# Fitting an antibody Fv to a DUF6950 domain-containing protein

The surface that this antibody Fv covered on its target, a DUF6950 domain-containing protein, comprised a helix, nearby strands and adjoining loops. It offered hydrophobic side chains, charged groups and exposed backbone. All structures and binding outcomes described here were computed, not measured.

Target sequence: MAGVITAAEVLDAAFDEMGGPFGWEGQSDCSATACAAWRRLTGIDLMAGLRGLYANRAEALALIRSRGGFTPMWRLQAASWGLREGREATGAIGVIHVDGERYRVLGLCMRPGLWVAKSLTGAAVCPATVEACWNA

Starting Fv: VH: EVTLKESGPALVKPTQTLTLTCTFSGFSLGSKGRQVGWIRQPPGKALEWLANIDSSDQKSYNPSLKNRLTISKDTSKNQVVLTMTNMDPVDTATYYCARKYKFSYDVWGQGTMVTVSS VL: DIQMTQSPSSLSASVGDRVTITCLASEDFGIYLAWYQQKPGKAPKLLIYAADLQGSGVPSRFSGSGSGTDYTLTISSLQPEDFATYYCQQGRSQPGTFGGGTKVEIK

Folding the sequences together gives this model.
Amino acid sequence: MAGVITAAEVLDAAFDEMGGPFGWEGQSDCSATACAAWRRLTGIDLMAGLRGLYANRAEALALIRSRGGFTPMWRLQAASWGLREGREATGAIGVIHVDGERYRVLGLCMRPGLWVAKSLTGAAVCPATVEACWNA
Amino acid sequence: EVTLKESGPALVKPTQTLTLTCTFSGFSLGSKGRQVGWIRQPPGKALEWLANIDSSDQKSYNPSLKNRLTISKDTSKNQVVLTMTNMDPVDTATYYCARKYKFSYDVWGQGTMVTVSS
Amino acid sequence: DIQMTQSPSSLSASVGDRVTITCLASEDFGIYLAWYQQKPGKAPKLLIYAADLQGSGVPSRFSGSGSGTDYTLTISSLQPEDFATYYCQQGRSQPGTFGGGTKVEIK
Repeated sequence: MAGVITAAEVLDAAFDEMGGPFGWEGQSDCSATACAAWRRLTGIDLMAGLRGLYANRAEALALIRSRGGFTPMWRLQAASWGLREGREATGAIGVIHVDGERYRVLGLCMRPGLWVAKSLTGAAVCPATVEACWNA
Repeated sequence: EVTLKESGPALVKPTQTLTLTCTFSGFSLGSKGRQVGWIRQPPGKALEWLANIDSSDQKSYNPSLKNRLTISKDTSKNQVVLTMTNMDPVDTATYYCARKYKFSYDVWGQGTMVTVSS
Repeated sequence: DIQMTQSPSSLSASVGDRVTITCLASEDFGIYLAWYQQKPGKAPKLLIYAADLQGSGVPSRFSGSGSGTDYTLTISSLQPEDFATYYCQQGRSQPGTFGGGTKVEIK
């Protein structure tokens, strides 16, 4: 059915974009890879306007800080695409807290409570609590 | 279409070193999220994982065989090579290479039977 | 190392039966469990990945379930072509350990 995103499609997109080592150069961090995977699924490019604004960790943190923090930054980015904050559902992109971790990441929803996100070595499927998420 | 094919000797004498080559097509180890591994199966017995290599040249080995195994890749030739030293008759098995993708081995070669006998 | 214990090691069943195969892990490794089918003289074929997602071309009668350390493969209505050996495997950490296998035989 057109417009229905499945968990298998989420995982396909995640593995195509989140594989390999983690880095801060602008293409292999949690945000860049999640947005790239979501672009495959939806055609929406949430990295538009952010691409090229950082090339290392210090610059990434400065960008996040200049936008009011990680979650406020993604709320602004999503709003610029006309997206309303929504419920956790398969195919959503969102700011999550991975269970047992103290920081936020951007990930894709496989199903409520279970997300895929970039880890140090590639895509990881993890239990997580959503802070904010968006559906296409 | 993704395919993998194992090549190497069918017969090895005890103490010799086995070298197996996996030649694959339809994907590249330069691509994210794909890995190639080796699995063996002695006649009538269970599958035994041997080794794995990913696009970043990260390697992993079965701990019980680690001192005997070496895995390497040649990305330009779409090849992965497994070397196993000090072969013994108990190592007689079918050796498979397979692509790992999405946490599992989704495409397998046909396997190559290796007999270790004096 | 994560140990994978598969049970039963063999079973006999009739066409049309519901068959359940269990895989127990020595520790929680998340949902990175796969199930494979292997027929004599053939390479294994992926049936289930990520604990409950069907591989390409896999009939709907095959389903996976479970979490933590306990995982199950179910064949809802056994067909003649399903007589084979089934293996589970954890795919998260090294080594990617296989279970000992379950041979499903007719009758």

The prefixes H: and L: mark the binder's heavy and light chains, and target residues have no prefix. Numbering is sequential along each chain.

In the starting model, H:Tyr101, H:Lys102 and H:Phe103 of CDR-H3 gathered around Phe15 on the helix, while L:Ile31 and L:Tyr32 of CDR-L1 met Val125 on a strand. Salt bridges joined H:Arg34 to Asp16, H:Lys102 to Asp12 and L:Asp52 to Arg111. A script chose substitutions, applying each set to the working design, the best obtained so far.

## Variant 1

For the variant combining L:Tyr32Phe, L:Tyr49Phe and L:Asp52Ser, predicted affinity declined. L:Tyr32 had hydrogen-bonded to the Val125 backbone, framework residue L:Tyr49 had rested against Leu11, and L:Asp52 in CDR-L2 had paired with Arg111. The variant could not be placed reliably. Removing hydroxyls and a charge plausibly cost polar interactions, although no single substitution could be blamed.

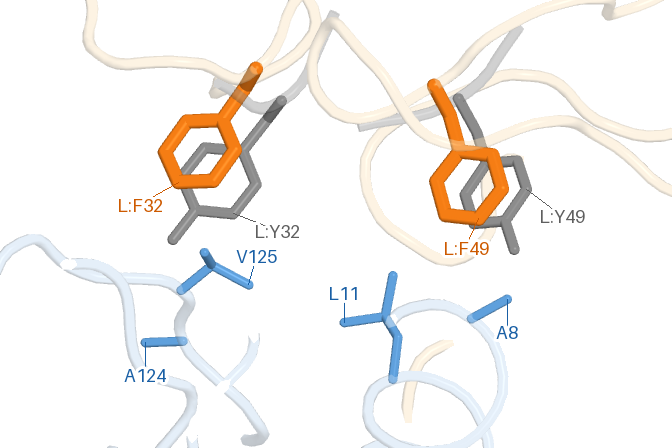
L:Tyr32Phe and L:Tyr49Phe near Leu11 and Val125, with old side chains gray, new ones orange and target residues blue. Throughout, dashed lines are the polar contacts of just the one model drawn; the text goes by what most predictions agree on, which may be fewer bonds.

## Variant 2

Swapping in H:Lys32Asn, H:Gly33Ser and H:Phe103Leu left the Fv a weaker predicted binder. In CDR-H1, H:Lys32 had lain against Gly19 and H:Gly33 had grazed Phe15 and Gly19, while H:Phe103 had spanned Phe15 and Val125. Without a trustworthy model of the new complex, the effects could not be separated.

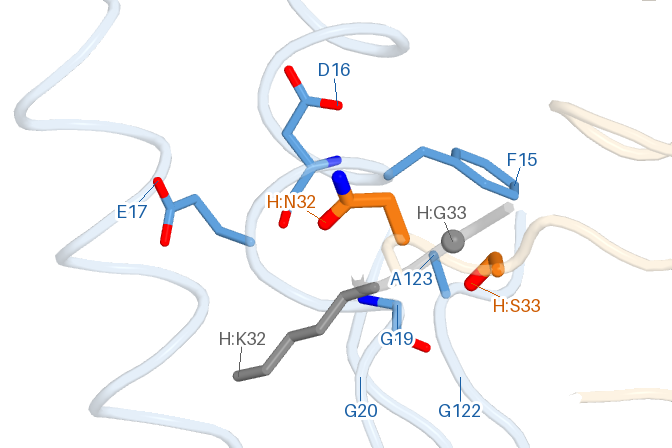
H:Lys32Asn and H:Gly33Ser beside Phe15, Asp16 and Gly19.

## Variant 3

H:Phe103Met alone likely disfavored complex formation, so the starting Fv remained the working design. The new contacts were uncertain, but flexible methionine may have filled the space beside Phe15 and Val125 less well than the ring had.

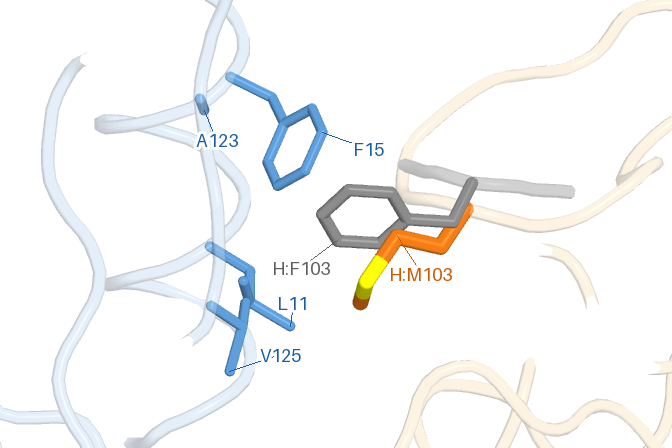
H:Phe103Met among Leu11, Phe15, Ala123 and Val125.

## Variant 4

The H:Gly33Asn variant was predicted to bind better and was kept. Where glycine had made only glancing contact, asparagine packed against Phe15 and hydrogen-bonded to its backbone. This apparently outweighed the loss of the H:Arg34 salt bridge and H:Tyr101 hydrogen bond to Asp16, and of H:Lys102 packing against Asp12.

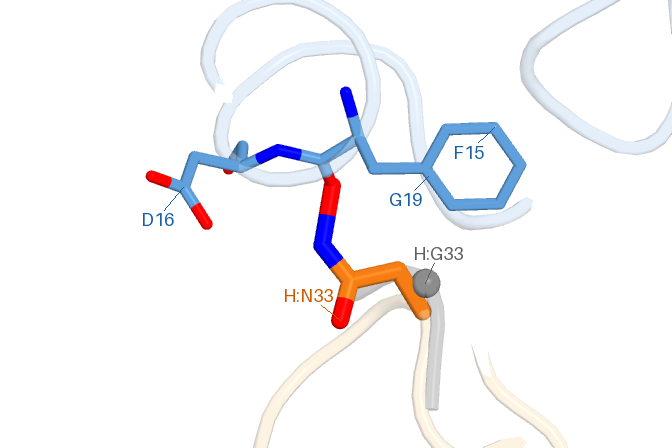
H:Gly33Asn beside Phe15, Asp16 and Gly19.

## Variant 5

With H:Lys32Ala, H:Phe103Leu and L:Leu53Ile, computed affinity fell sharply, and the set was discarded. The old heavy-chain residues had contacted Gly19, Phe15 and Val125, while L:Leu53 in CDR-L2 had brushed Ala7, Ala8, Leu11 and Met110. No dependable arrangement emerged to explain so large a decline.

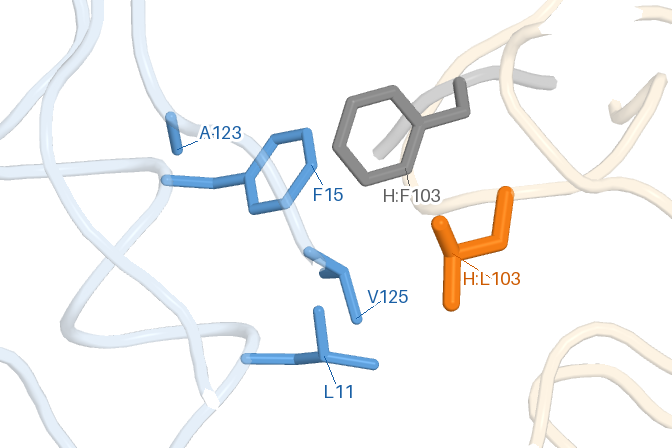
H:Phe103Leu near Leu11, Phe15 and Val125.

## Variant 6

Introducing L:Ile31Val, L:Ala50Gly and L:Leu53Gln gave a much weaker predicted binder, which was also set aside. L:Ile31 had packed against Leu114 and Val125, L:Leu53 had skimmed the helix, and L:Ala50 had lacked a consistent contact. The new geometry was unresolved, but each substitution reduced hydrophobic character, which may have suited this largely nonpolar patch poorly.

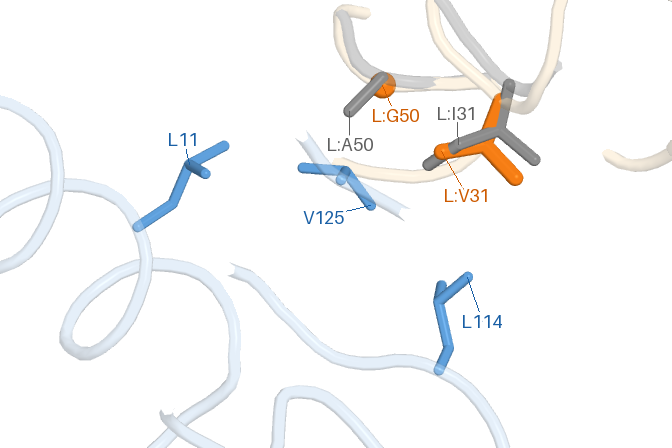
L:Ile31Val and L:Ala50Gly, overlaid on the earlier pose, near Leu11, Leu114 and Val125.

## Variant 7

H:Lys32Ser with L:Gly30Ile likely favored complex formation, and both entered the working design. In CDR-L1, isoleucine reached Pro127, which glycine had not engaged. Serine gave up the lysine's contact with Gly19, and H:Asn33 packed there instead, losing its hydrogen bond to Phe15. L:Tyr49 also left Leu11. The new hydrophobic contact was a plausible source of the gain, though neither substitution was tested alone.

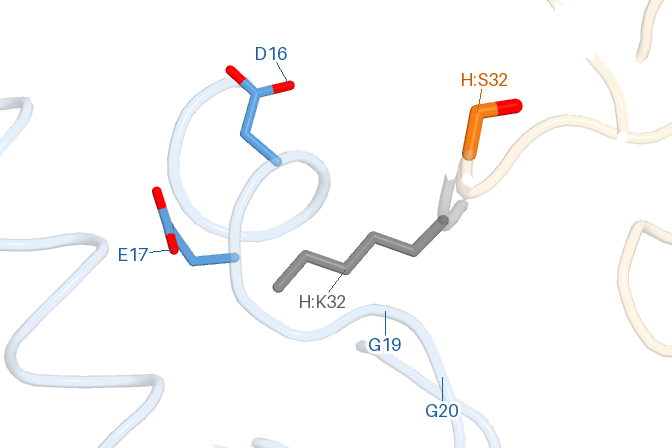
H:Lys32Ser near Asp16, Glu17, Gly19 and Gly20.

## Variant 8

The variant carrying H:Ser31Asn, H:Ser32Ala and H:Asp54Arg bound better in the model and was retained. None of the replaced residues had held a stable contact. Now H:Asn31 lay against Gly19, H:Ala32 formed a backbone-to-backbone hydrogen bond with it, and H:Arg54 in CDR-H2 reached Thr121. H:Asn33 also gained hydrogen bonds to the backbones of Phe15 and Ala123. Glycine leaves its main chain accessible, which probably helped CDR-H1 settle closely against this loop.

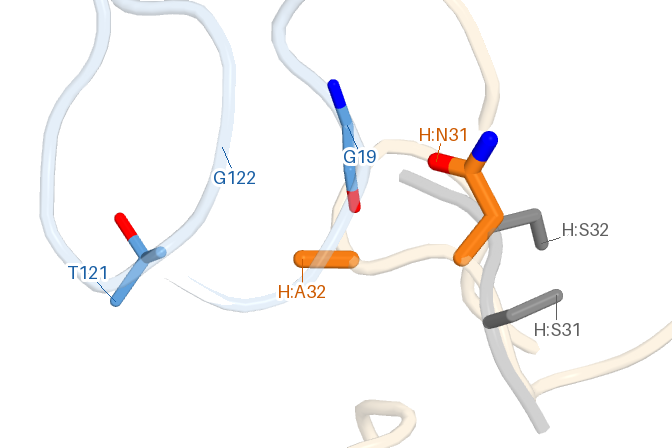
H:Ser31Asn and H:Ser32Ala near Gly19, Thr121 and Gly122, with the old binder overlaid on the new pose.

## Variant 9

For H:Phe103Leu alone, predicted affinity held about steady, and the working design was unchanged. Leucine kept the contact with Val125 but not Phe15, and L:Ile31 lost Val125. In apparent compensation, H:Tyr101 hydrogen-bonded to Asp16 and H:Lys102 packed against Leu11. An aromatic ring was therefore dispensable here, at least in this background.

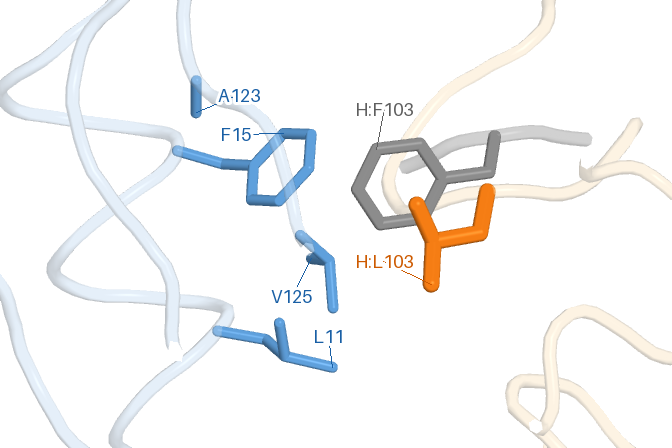
H:Phe103Leu among Leu11, Phe15, Ala123 and Val125.

## Variant 10

Swapping in L:Ile30Phe, L:Ile31Leu and L:Asp52Thr left a far weaker binder by prediction. Both isoleucines had touched Leu114, with L:Ile30 also on Pro127 and L:Ile31 on Val125. The variant had no reliable placement. Reshaped side chains may have fitted the strands badly, and neutral threonine could not preserve the salt bridge to Arg111.

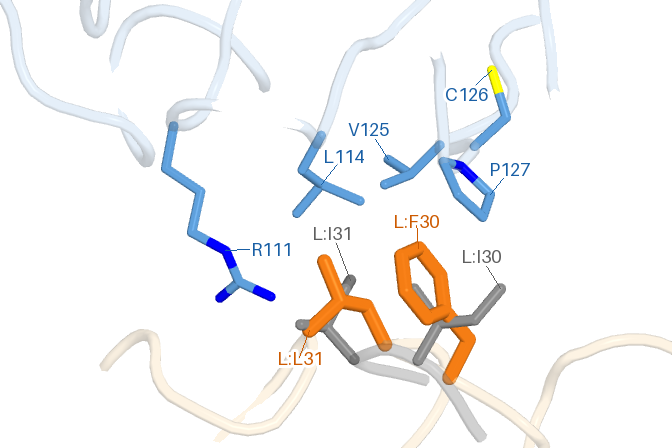
L:Ile30Phe and L:Ile31Leu near Leu114, Val125 and Pro127.

## Variant 11

Together, H:Tyr101Phe, H:Phe103Arg and L:Asp52Glu were predicted to disfavor complex formation strongly and were dropped. Both original rings had packed against Phe15, and the aspartate had paired with Arg111. A charge between Phe15 and Val125 could have been costly, as could a longer acid or a missing hydroxyl, but the model was too uncertain to decide.

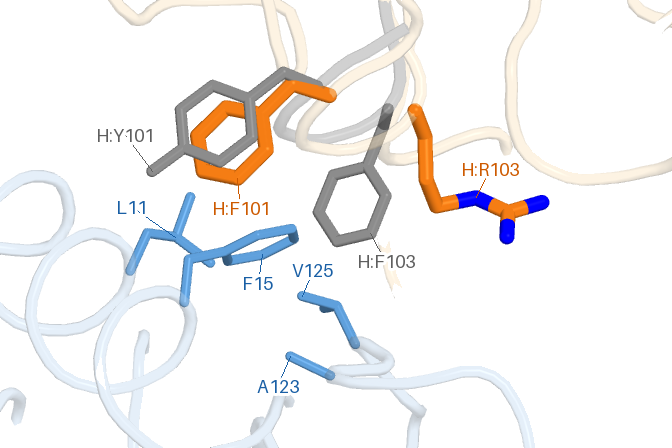
H:Phe103Arg and H:Tyr101Phe, overlaid on the earlier pose, near Phe15 and Val125.

## Variant 12

The variant with H:Lys100Leu, H:Phe103Leu and L:Ile31Val was computed to bind better and became the working design. H:Leu103 stayed against Phe15 and L:Val31 against Leu114, both relinquishing Val125. H:Asn31 gained a hydrogen bond to the Phe15 backbone, while H:Asn33 left Gly19. Neither H:Lys100 nor its replacement engaged the target consistently, so any contribution was probably indirect, perhaps through the shape of CDR-H3. The contacts only partly explained the gain.

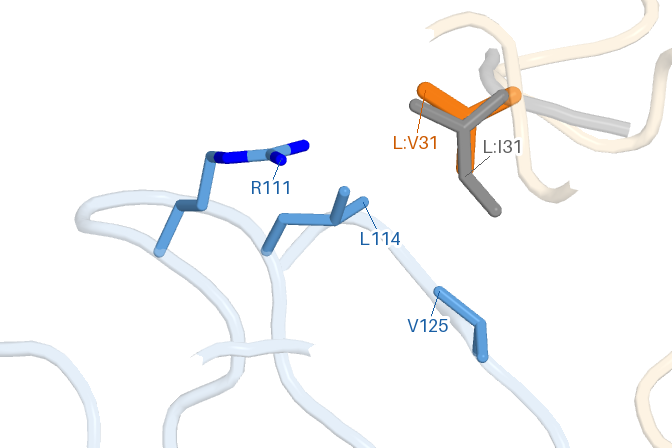
L:Ile31Val beside Arg111, Leu114 and Val125.

## Variant 13

With H:Gln58Glu, L:Leu53Ile and L:Gln94Thr, expected affinity hardly moved, and the set was not adopted. Isoleucine covered Ala7 and Ala8, as leucine by now did. The CDR-H2 substitution removed only a faint contact with Thr121, and the CDR-L3 position had no lasting contact before or after.

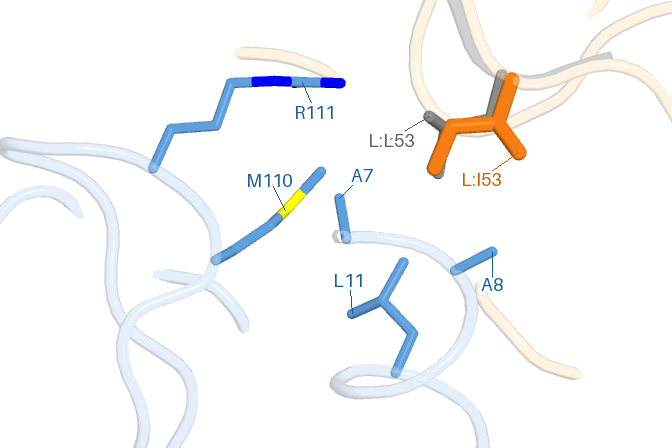
L:Leu53Ile near Ala7, Ala8, Leu11 and Met110.

## Variant 14

Introducing H:Ser56Asn with L:Leu53Ile and L:Gln94Thr left the Fv an about equally good predicted binder, so the working design stood. Packing against Ala7 and Ala8 again survived, and the other positions held no regular contact in either form, consistent with the neutral result.

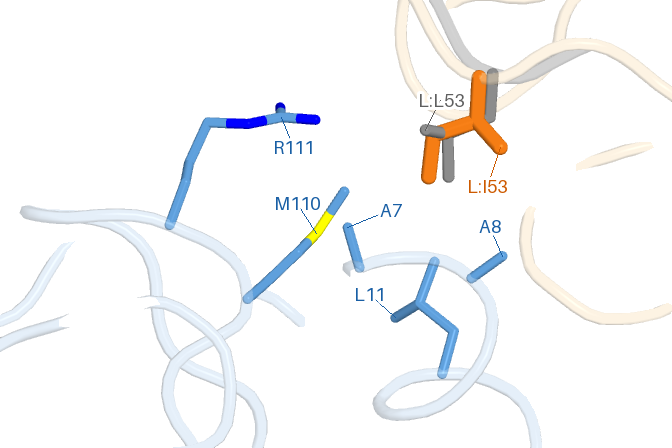
L:Leu53Ile with Ala7, Ala8, Met110 and Arg111.

## Variant 15

H:Leu29His, H:Gln58Glu and L:Gly91Ser likely favored complex formation and were carried forward. Glutamate grazed Thr121 as glutamine had, and the other positions, in CDR-H1 and CDR-L3, made no persistent contact before or after. The contacts did not explain this improvement.

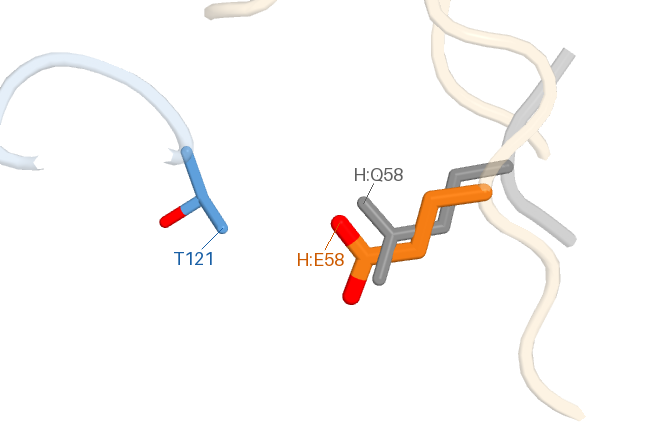
H:Gln58Glu beside Thr121.

## What the target asked of a binder

Variant 15 was the best design overall, with a confidently modelled interface and far better predicted binding than the starting Fv.

Final Fv: VH: EVTLKESGPALVKPTQTLTLTCTFSGFSHGNANRQVGWIRQPPGKALEWLANIRSSDEKSYNPSLKNRLTISKDTSKNQVVLTMTNMDPVDTATYYCARLYKLSYDVWGQGTMVTVSS VL: DIQMTQSPSSLSASVGDRVTITCLASEDFIVYLAWYQQKPGKAPKLLIYAADLQGSGVPSRFSGSGSGTDYTLTISSLQPEDFATYYCQQSRSQPGTFGGGTKVEIK

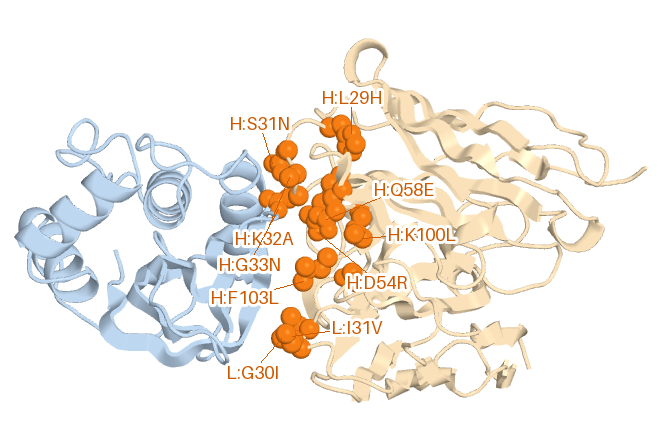
The final complex, with the target pale blue, the binder pale orange and side chains that differ from the start as orange spheres.

The predictions favored a CDR-H1 that engaged the target's backbone. H:Asn31 hydrogen-bonded to Phe15 and Asp16, H:Asn33 to Phe15 and Ala123, and the main chain of small H:Ala32 to Gly19. From CDR-H2, the long H:Arg54 bonded to the Thr121 backbone. Of these substitutions, only H:Gly33Asn was tested alone.

They also favored nonpolar packing, with H:Tyr101 and H:Leu103 on Phe15, L:Ile30 on Pro127, L:Val31 on Leu114, and L:Leu53, or isoleucine, over Ala7 and Ala8. L:Tyr32 supplied both packing and a hydrogen bond at Val125. Complementary charges completed the site: H:Arg34 with Asp16, H:Lys102 with Asp12 and L:Asp52 with Arg111.

The predictions argued against methionine in place of H:Phe103, where leucine was tolerated. More tentatively, because these changes came only in combinations, they argued against arginine there, against replacing L:Asp52 or L:Tyr32, and against a bulky ring at L:Ile30 or a polar side chain at L:Leu53. Such combined evidence called for caution, since H:Ala32, H:Leu103 and L:Val31 all appeared in rejected variants before joining the final design.